Client: My target is 50S ribosomal protein L7 from Oscillospiraceae: MNDKLLSALSLCRKAGRLKMGGDVVREEIMKGGARLVLLASDAAERTVRQMRFACEEGKVPLRMIPRTMDELWATAGKRYGVFAVCDGGFAKMIAGLLPPEGAETVEQ

The starting minibinder is: SAIAEAVDEFADILRGMGSEHADRMADYIKELMAEMEDSEEALDELIIYVEMIISYVEYEIGELGDRDPRRVRRLRRALRRLRRLLRRLRRMQ

Predicted complex (target, then binder):
């Protein structure tokens, strides 16, 4: 279970379709390249607010993932709290691996 | 081994899709699986990757629609091979 999400993110990163970090993700949203934005469960509140505004404006889905930044950094190479999936197929697959709770939004 | 043969087949299917992303994914999958011994864990991991690529290909076909019929045909062929591979892997579990 826990390995499926991390494996999907690793493959997405290797394919060059995972952007990581607040500035990079915001840029990707503005360019129209982001298909799904993911927040670590312990992402800083300021990051969450900034991404919520950017994703609303760019009309990009935003989801919380049930993993902390520490759990994710082995996949990402550094500790990041926010990721953009830049491929629709990976985005669909990754969204299907997420908990169904509040699937449409993030708020919390 | 049966897992190694499946990894080679998976990589071959990916390369047959004809894109740079598919080639990089094929290289990554072979590198990753080469570090694993034959095991139930390795089989489970490979199944996850095949399922992920099936989802990726299905989405790409839907996105392309009529715009690139040759690419859609290649992806549909890859999808048939991926689904067959997935069924084989699940029988090995």
């Amino acid at each position: 279970m826990n390995d499926k999400l991390l494996s999907a993110l690793s493959l997405c990163r290797k394919a060059g379709r995972l952007k990581m970090g607040g500035d990079v993700v915001r840029e990707e949203i503005m360019k129209g390249g982001a298909r799904l934005v993911l927040l670590a469960s312990d992402a800083a509140e300021r990051t969450v607010r900034q991404m919520r505004f950017a994703c609303e404006e760019g009309k990009v889905p935003l989801r919380m993932i049930p993993r902390t930044m520490d759990e994710l950094w082995a996949t990402a190479g550094k500790r990041y709290g926010v990721f953009a999936v830049c491929d629709g197929g990976f985005a669909k697959m990754i969204a299907g691996l997420l908990p169904p709770e509040g699937a449409e939004t993030v708020e919390q | 081994s049966a897992i190694a043969e499946a990894v080679d087949e998976f990589a071959d299917i990916l390369r047959g899709m004809g894109s740079e992303h598919a080639d990089r994914m094929a290289d990554y999958i072979k590198e990753l699986m080469a570090e694993m011994e034959d095991s139930e864990e390795a089989l489970d991991e490979l199944i996850i990757y095949v399922e992920m690529i099936i989802s990726y290909v299905e989405y790409e076909i839907g996105e392309l629609g009529d715009r690139d019929p040759r690419r859609v045909r290649r992806l549909r062929r890859a999808l048939r091979r991926l689904r067959r591979l997935l069924r084989r892997l699940r029988r090995m579990q």

Where do they meet?

Consultant: The structures and outcomes here all come from computation, with nothing measured at the bench. The site joins the target's N-terminal stretch, including K4, S7, A8, L11, K14 and A15, to a patch running from D87 to M93. The binder's second helix lays M25, Y28 and I29 around target L11. Its third helix spans both patches with I48, Y49, M52, I53, Y56 and Y59.

Client: What does Y59R do to the binder?

Consultant: Y59 rests on target G88, G89 and K92. The substitution is predicted to be very damaging, and no reliable bound arrangement emerges. Glycines leave exposed backbone that probably suits a flat ring, whereas arginine would bring positive charge near K92.

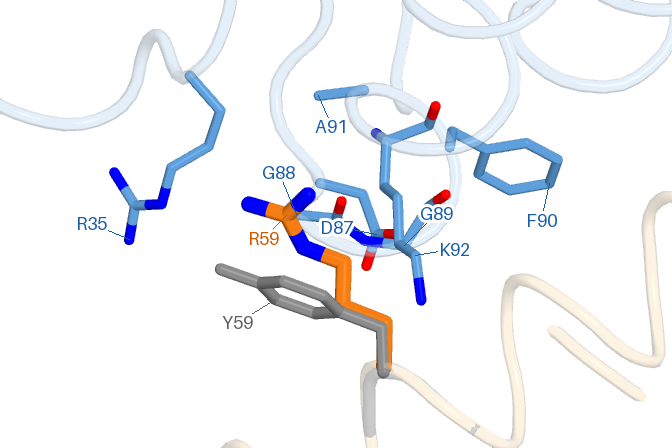
Y59R overlaid on the earlier pose, with the old side chain gray, the new one orange, and target residues including G88, G89 and K92 blue. Dashes in these pictures mark polar contacts in a single prediction; some don't hold up in repeat predictions, and the text doesn't count them.

Client: How about H21W, I29W and Y49F together?

Consultant: H21 grazes target A15 and R17, I29 touches target L11, and Y49 meets both S7 and L11. The set is predicted to be tolerated, with no real gain, so it is not kept. W21 lies against target A15 and F90, F49 keeps the tyrosine's contacts, and binder Y56 gains a hydrogen bond to target D87, but W29 loses L11. Gains and losses may cancel.

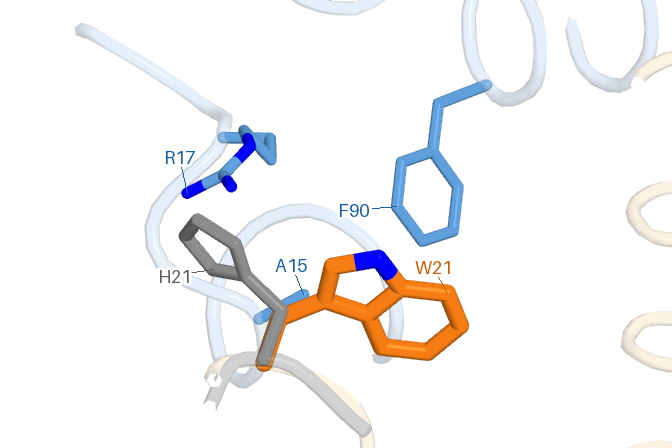
H21W beside target A15, R17 and F90.

Client: And R24L with I48H and Y49V?

Consultant: R24 brushes target K14 and A15, I48 leans on target K4, and Y49 covers S7 and L11. By the model, this variant is far less likely to bind, and its placement is uncertain. Weaker packing along the third helix is plausible, but the blame cannot be divided.

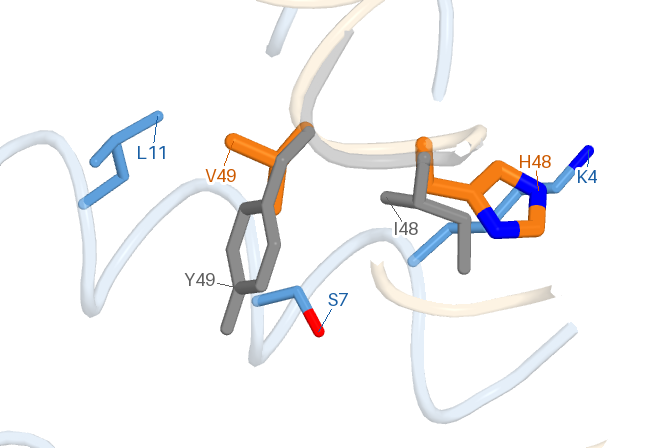
I48H and Y49V superimposed on the earlier pose, near target K4, S7 and L11.

Client: What happens with I29V, E31I and Y59A?

Consultant: I29 contacts target L11, E31 has no consistent partner, and Y59 covers the target's glycine pair and K92. Together they are predicted to impair binding, leaving no dependable pose. Losing the ring at 59 would fit the Y59R result, though the other substitutions may contribute.

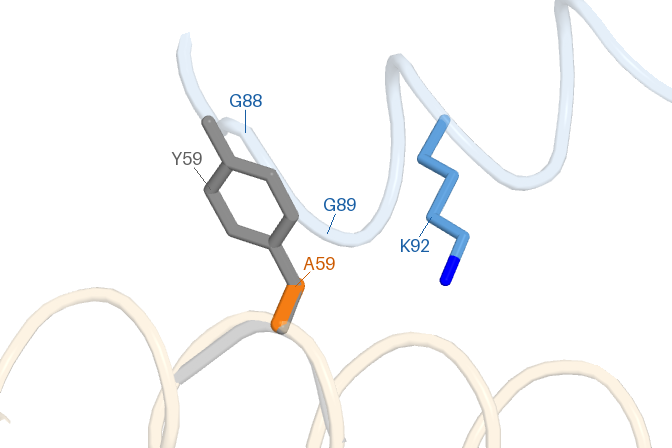
Y59A placed on the earlier pose, facing target G88, G89 and K92.

Client: What about Y28E alone?

Consultant: Y28 lies across target S10, L11 and K14. Glutamate there is predicted to be damaging, and the model cannot settle on a complex. One might expect it to pair with K14, but the ring's coverage of leucine and the lysine's carbon chain appears to matter more.

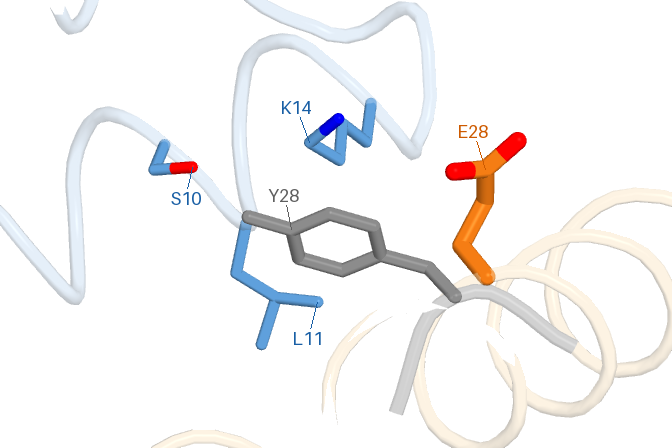
Y28E with target S10, L11 and K14.

Client: Suppose the substitutions are I29F and Y56Q.

Consultant: I29 sits against target L11, and Y56 against target D87 and F90. The pair is predicted to impair binding severely, with no trustworthy structure to inspect. Glutamine may be too polar beside F90, or phenylalanine may crowd position 29.

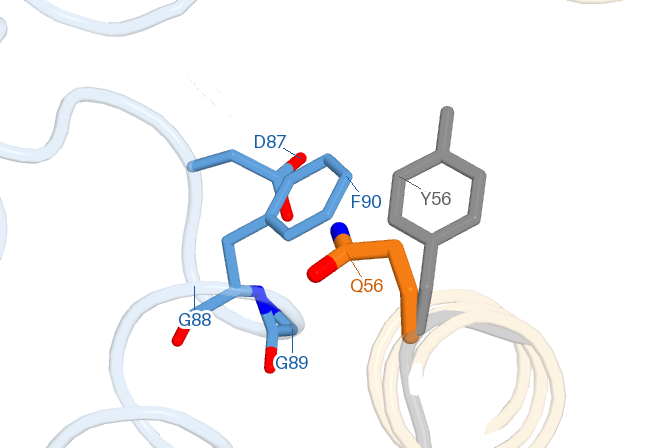
Y56Q overlaid on the earlier pose, by target D87, G88, G89 and F90.

Client: How does Y49L fare?

Consultant: Y49 contacts target S7 and L11. Leucine is predicted to be advantageous, and this variant replaces the start as the best design so far. L49 itself makes no lasting target contact. Elsewhere, binder R24 settles on target A15, binder Y56 hydrogen-bonds to target D87, and binder M52 gains target K4 while losing L11. Removing the bulky ring may let the helices seat differently.

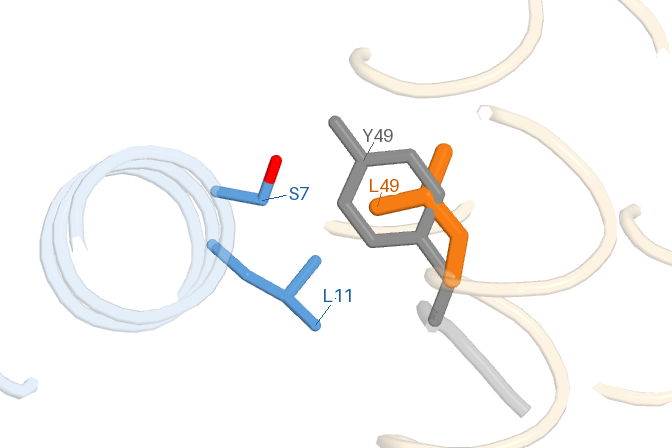
Y49L near target S7 and L11.

Client: With L49 in place, what do I48K and Y56S do?

Consultant: I48 now touches target N2 and K4, while Y56 bonds to target D87 and lies on G89 and F90. The variant is much less likely to bind, by the model, and has no clear docking position. Lysine could repel target K4, and serine probably leaves F90 uncovered.

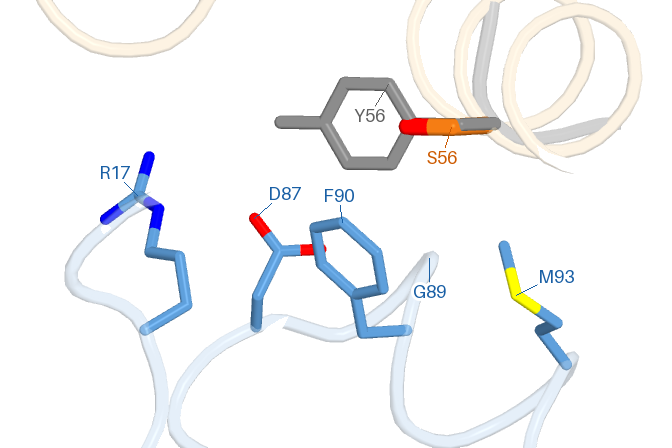
Y56S set on the earlier pose, among target residues including D87, G89 and F90.

Client: And M52H with Y56L?

Consultant: M52 sits among target K4, S7, A8 and M93, and Y56 spans target D87, G89 and F90. This pair is predicted to improve binding greatly, and both join L49 in the best design so far. H52 keeps the methionine's contacts and adds a hydrogen bond to the backbone of K4. L56 gives up D87 and nestles against G89, F90 and M93, while binder E60 no longer sits close to the like-charged D87. Better nonpolar fit, the new bond and reduced repulsion could all help, and neither substitution can be credited alone.

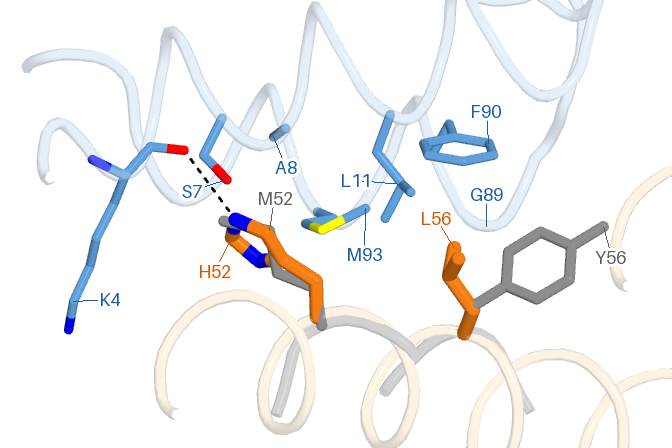
M52H and Y56L with target residues including K4, A8, F90 and M93.

Client: From there, what about Y28S, L49A and L56F?

Consultant: Y28 covers target L11 and K14, L49 just reaches target S7, and L56 meets G89, F90 and M93. The combination is predicted to be highly damaging, and no convincing complex forms. Losing the ring at 28 echoes Y28E, although a cavity at 49 or crowding at 56 could also matter.

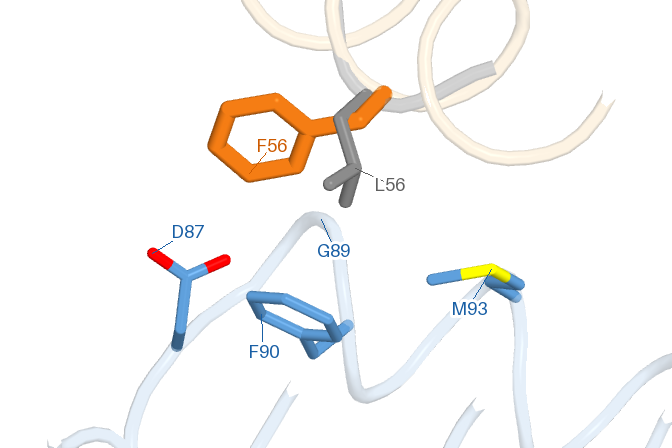
L56F superimposed on the earlier pose, beside target D87, G89, F90 and M93.

Client: What comes of R24K, E45V and I48W?

Consultant: R24 hydrogen-bonds to the backbone of target A15, E45 to target S7, and I48 rests on N2 and K4. Binding is predicted to be sharply impaired, with the pose unresolved. Valine cannot make the glutamate's bond, lysine may not reproduce the arginine's, and tryptophan may be too large.

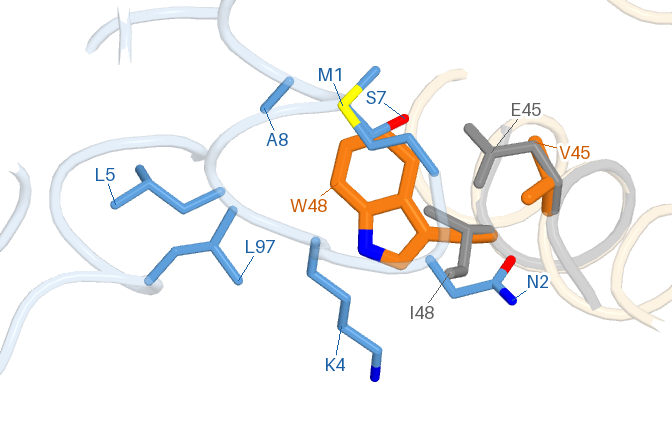
I48W and E45V on the earlier pose, near target residues including N2, K4 and S7.

Client: How about I53V?

Consultant: I53 only skims target L11. By the model, the valine variant is far less likely to bind, and it cannot be placed reliably. The target contacts do not explain so large an effect. Perhaps the lost methylene supports the packing of the binder's own helices.

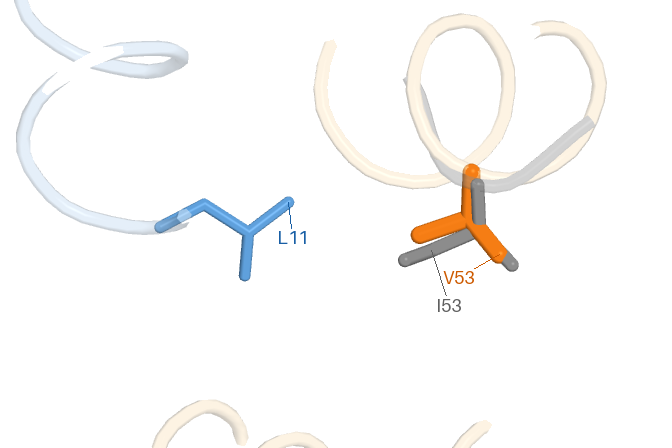
I53V overlaid on the earlier pose, next to target L11.

Client: And R24A with L49E?

Consultant: R24 bonds to the backbone of target A15, and L49 lightly touches target S7. These substitutions are predicted to be very damaging, and the bound geometry is uncertain. Alanine removes the bonding side chain, while glutamate may put a charge in a partly buried spot.

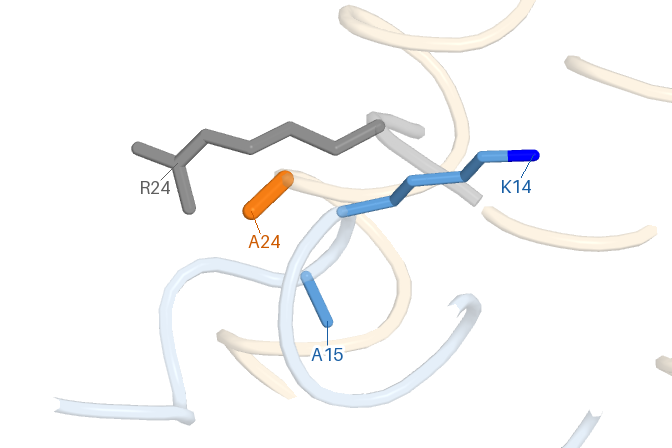
R24A beside target K14 and A15.

Client: What do Y28L, I48V and Y59Q give?

Consultant: Y28 lies on target L11 and K14, I48 on N2 and K4, and Y59 on G88, G89 and K92. The trio is predicted to impair binding heavily, with no credible pose. Both rings go and position 48 shrinks, so packing probably thins in several places at once.

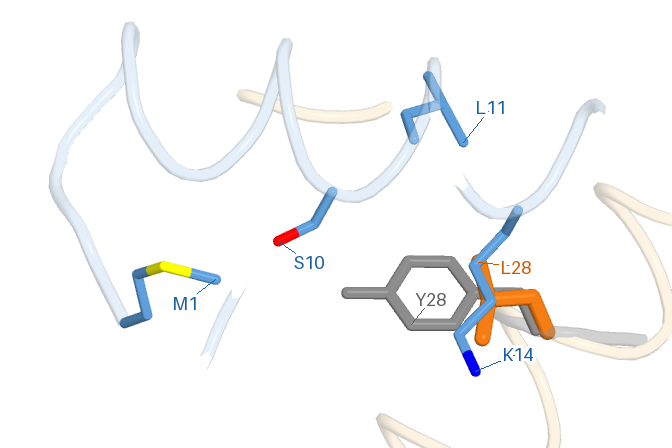
Y28L placed on the earlier pose, with target M1, S10, L11 and K14.

Client: What about I48W with E51A?

Consultant: I48 contacts target N2 and K4, and E51 is at the fringe of that lysine. The model makes this variant much less likely to bind and finds no firm placement. Both variants containing W48 fare badly, which suggests limited room, but neither isolates it. Removing a negative charge near K4 may also cost something.

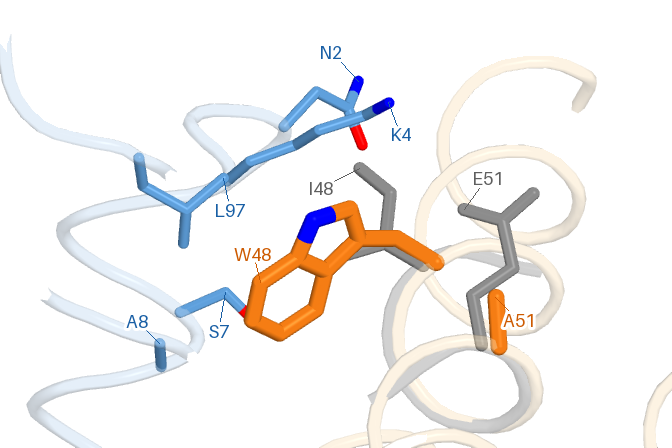
I48W and E51A on the earlier pose, by target residues including N2 and K4.

Client: How do H21L, D44T and H52I turn out?

Consultant: H21 hydrogen-bonds to target R17 and the backbone of A15, and D44 grazes target N2. H52 bonds to the backbone of target K4 and touches S7, A8 and M93. The set is predicted to improve binding and becomes the best design so far. L21 lies against A15 and R17, T44 against N2, and I52 keeps the histidine's packing partners. The gain comes despite losing the histidines' hydrogen bonds, binder M25's contact with target A15 and binder L56's with target M93. Binder R24 also comes near the like-charged R17. Nonpolar packing may outweigh these costs, though each substitution's share is unknown.

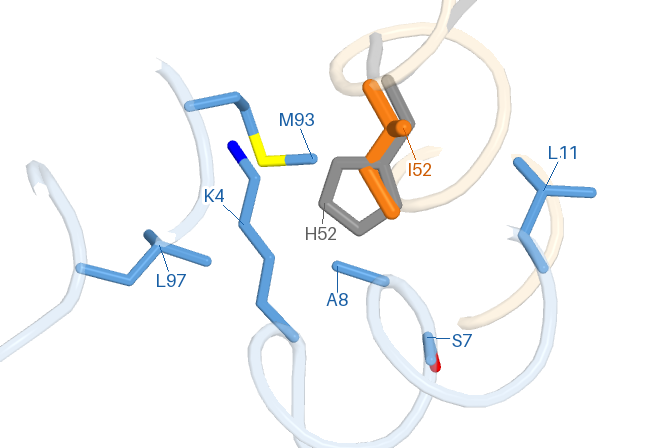
H52I among target residues including K4, S7, A8 and M93.

Client: On that design, what do S39E and I52L do?

Consultant: S39 is in a binder loop with no stable target contact, and I52 sits among target K4, S7, A8 and M93. The pair is predicted to be tolerated, leaving the best design so far unchanged. L52 touches the same residues, binder L56 regains M93, and binder M25 loses target F90. The pocket seems to accept either aliphatic shape.

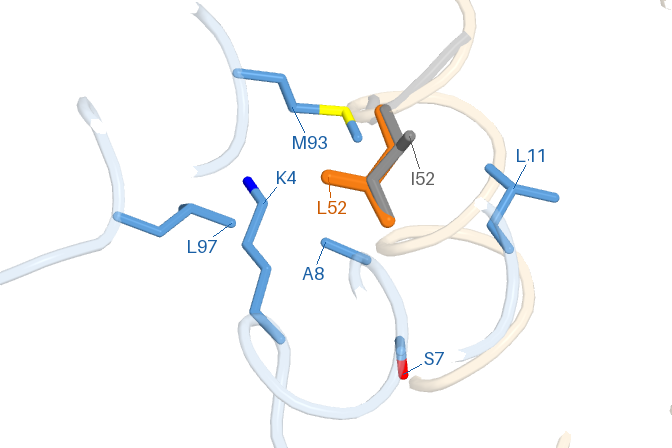
I52L with target residues including K4, S7, A8 and M93.

Client: And I53F?

Consultant: I53 still makes only glancing contact with target L11. The predicted effect is neutral, so the substitution is not carried forward. F53 and binder L49 now press on L11, binder M25 moves from target L11 and F90 to K14 and A15, and binder L21 loses target R17. The ring appears to redistribute contacts without adding much. Set beside I53V, this suggests the position accepts more bulk better than less.

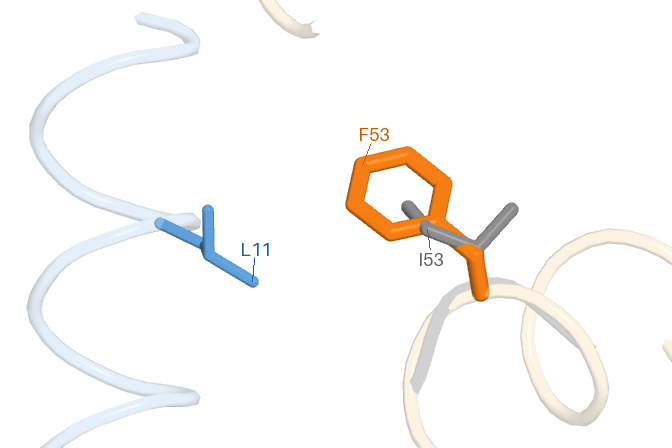
I53F next to target L11.

Client: Which design comes out best overall?

Consultant: The one carrying H21L, D44T, Y49L, M52I and Y56L. It is predicted to be far more likely to bind than the start, with a confidently modelled interface. Its sequence is: SAIAEAVDEFADILRGMGSELADRMADYIKELMAEMEDSEEALTELIILVEIIISLVEYEIGELGDRDPRRVRRLRRALRRLRRLLRRLRRMQ

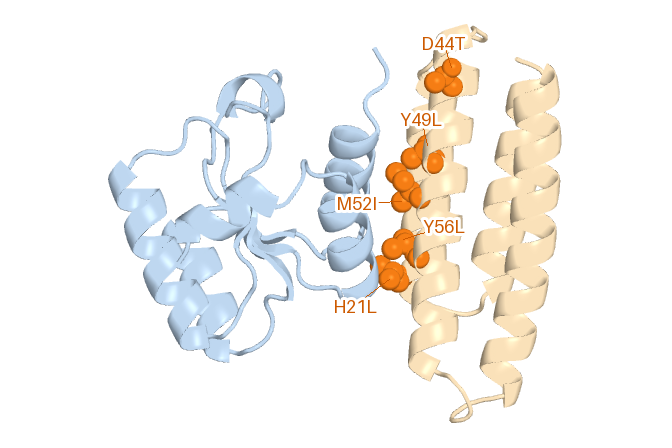
The whole final complex, with the target pale blue, the binder pale orange, and side chains that differ from the start as orange spheres.

Client: So what does this target want from a binder?

Consultant: The predictions favor an aliphatic centre flanked by two tyrosines. Binder Y28 covers target L11 and K14, and binder Y59 covers target G88, G89 and K92, each supported by a single substitution. Between them, the favored binder has isoleucine or leucine at 52 against target A8 and M93, leucine at 56 against target G89 and F90, and M25 against target L11 and F90. Leucine is preferred to tyrosine at 49. Binder L21 and T44 add packing at the edges, though their support comes from a combined variant.

Polar contacts line the rim. Binder R24 bonds to the backbone of target A15, E41 to target M1 and N2, and E45 to target N2 and S7, while E51 forms a salt bridge with target K4.

The predictions argue against replacing either tyrosine with a charged residue, or shortening I53. With less certainty, since those substitutions come in groups, they also disfavor polar side chains at 56, small or charged ones at 49, and departures from isoleucine at 48.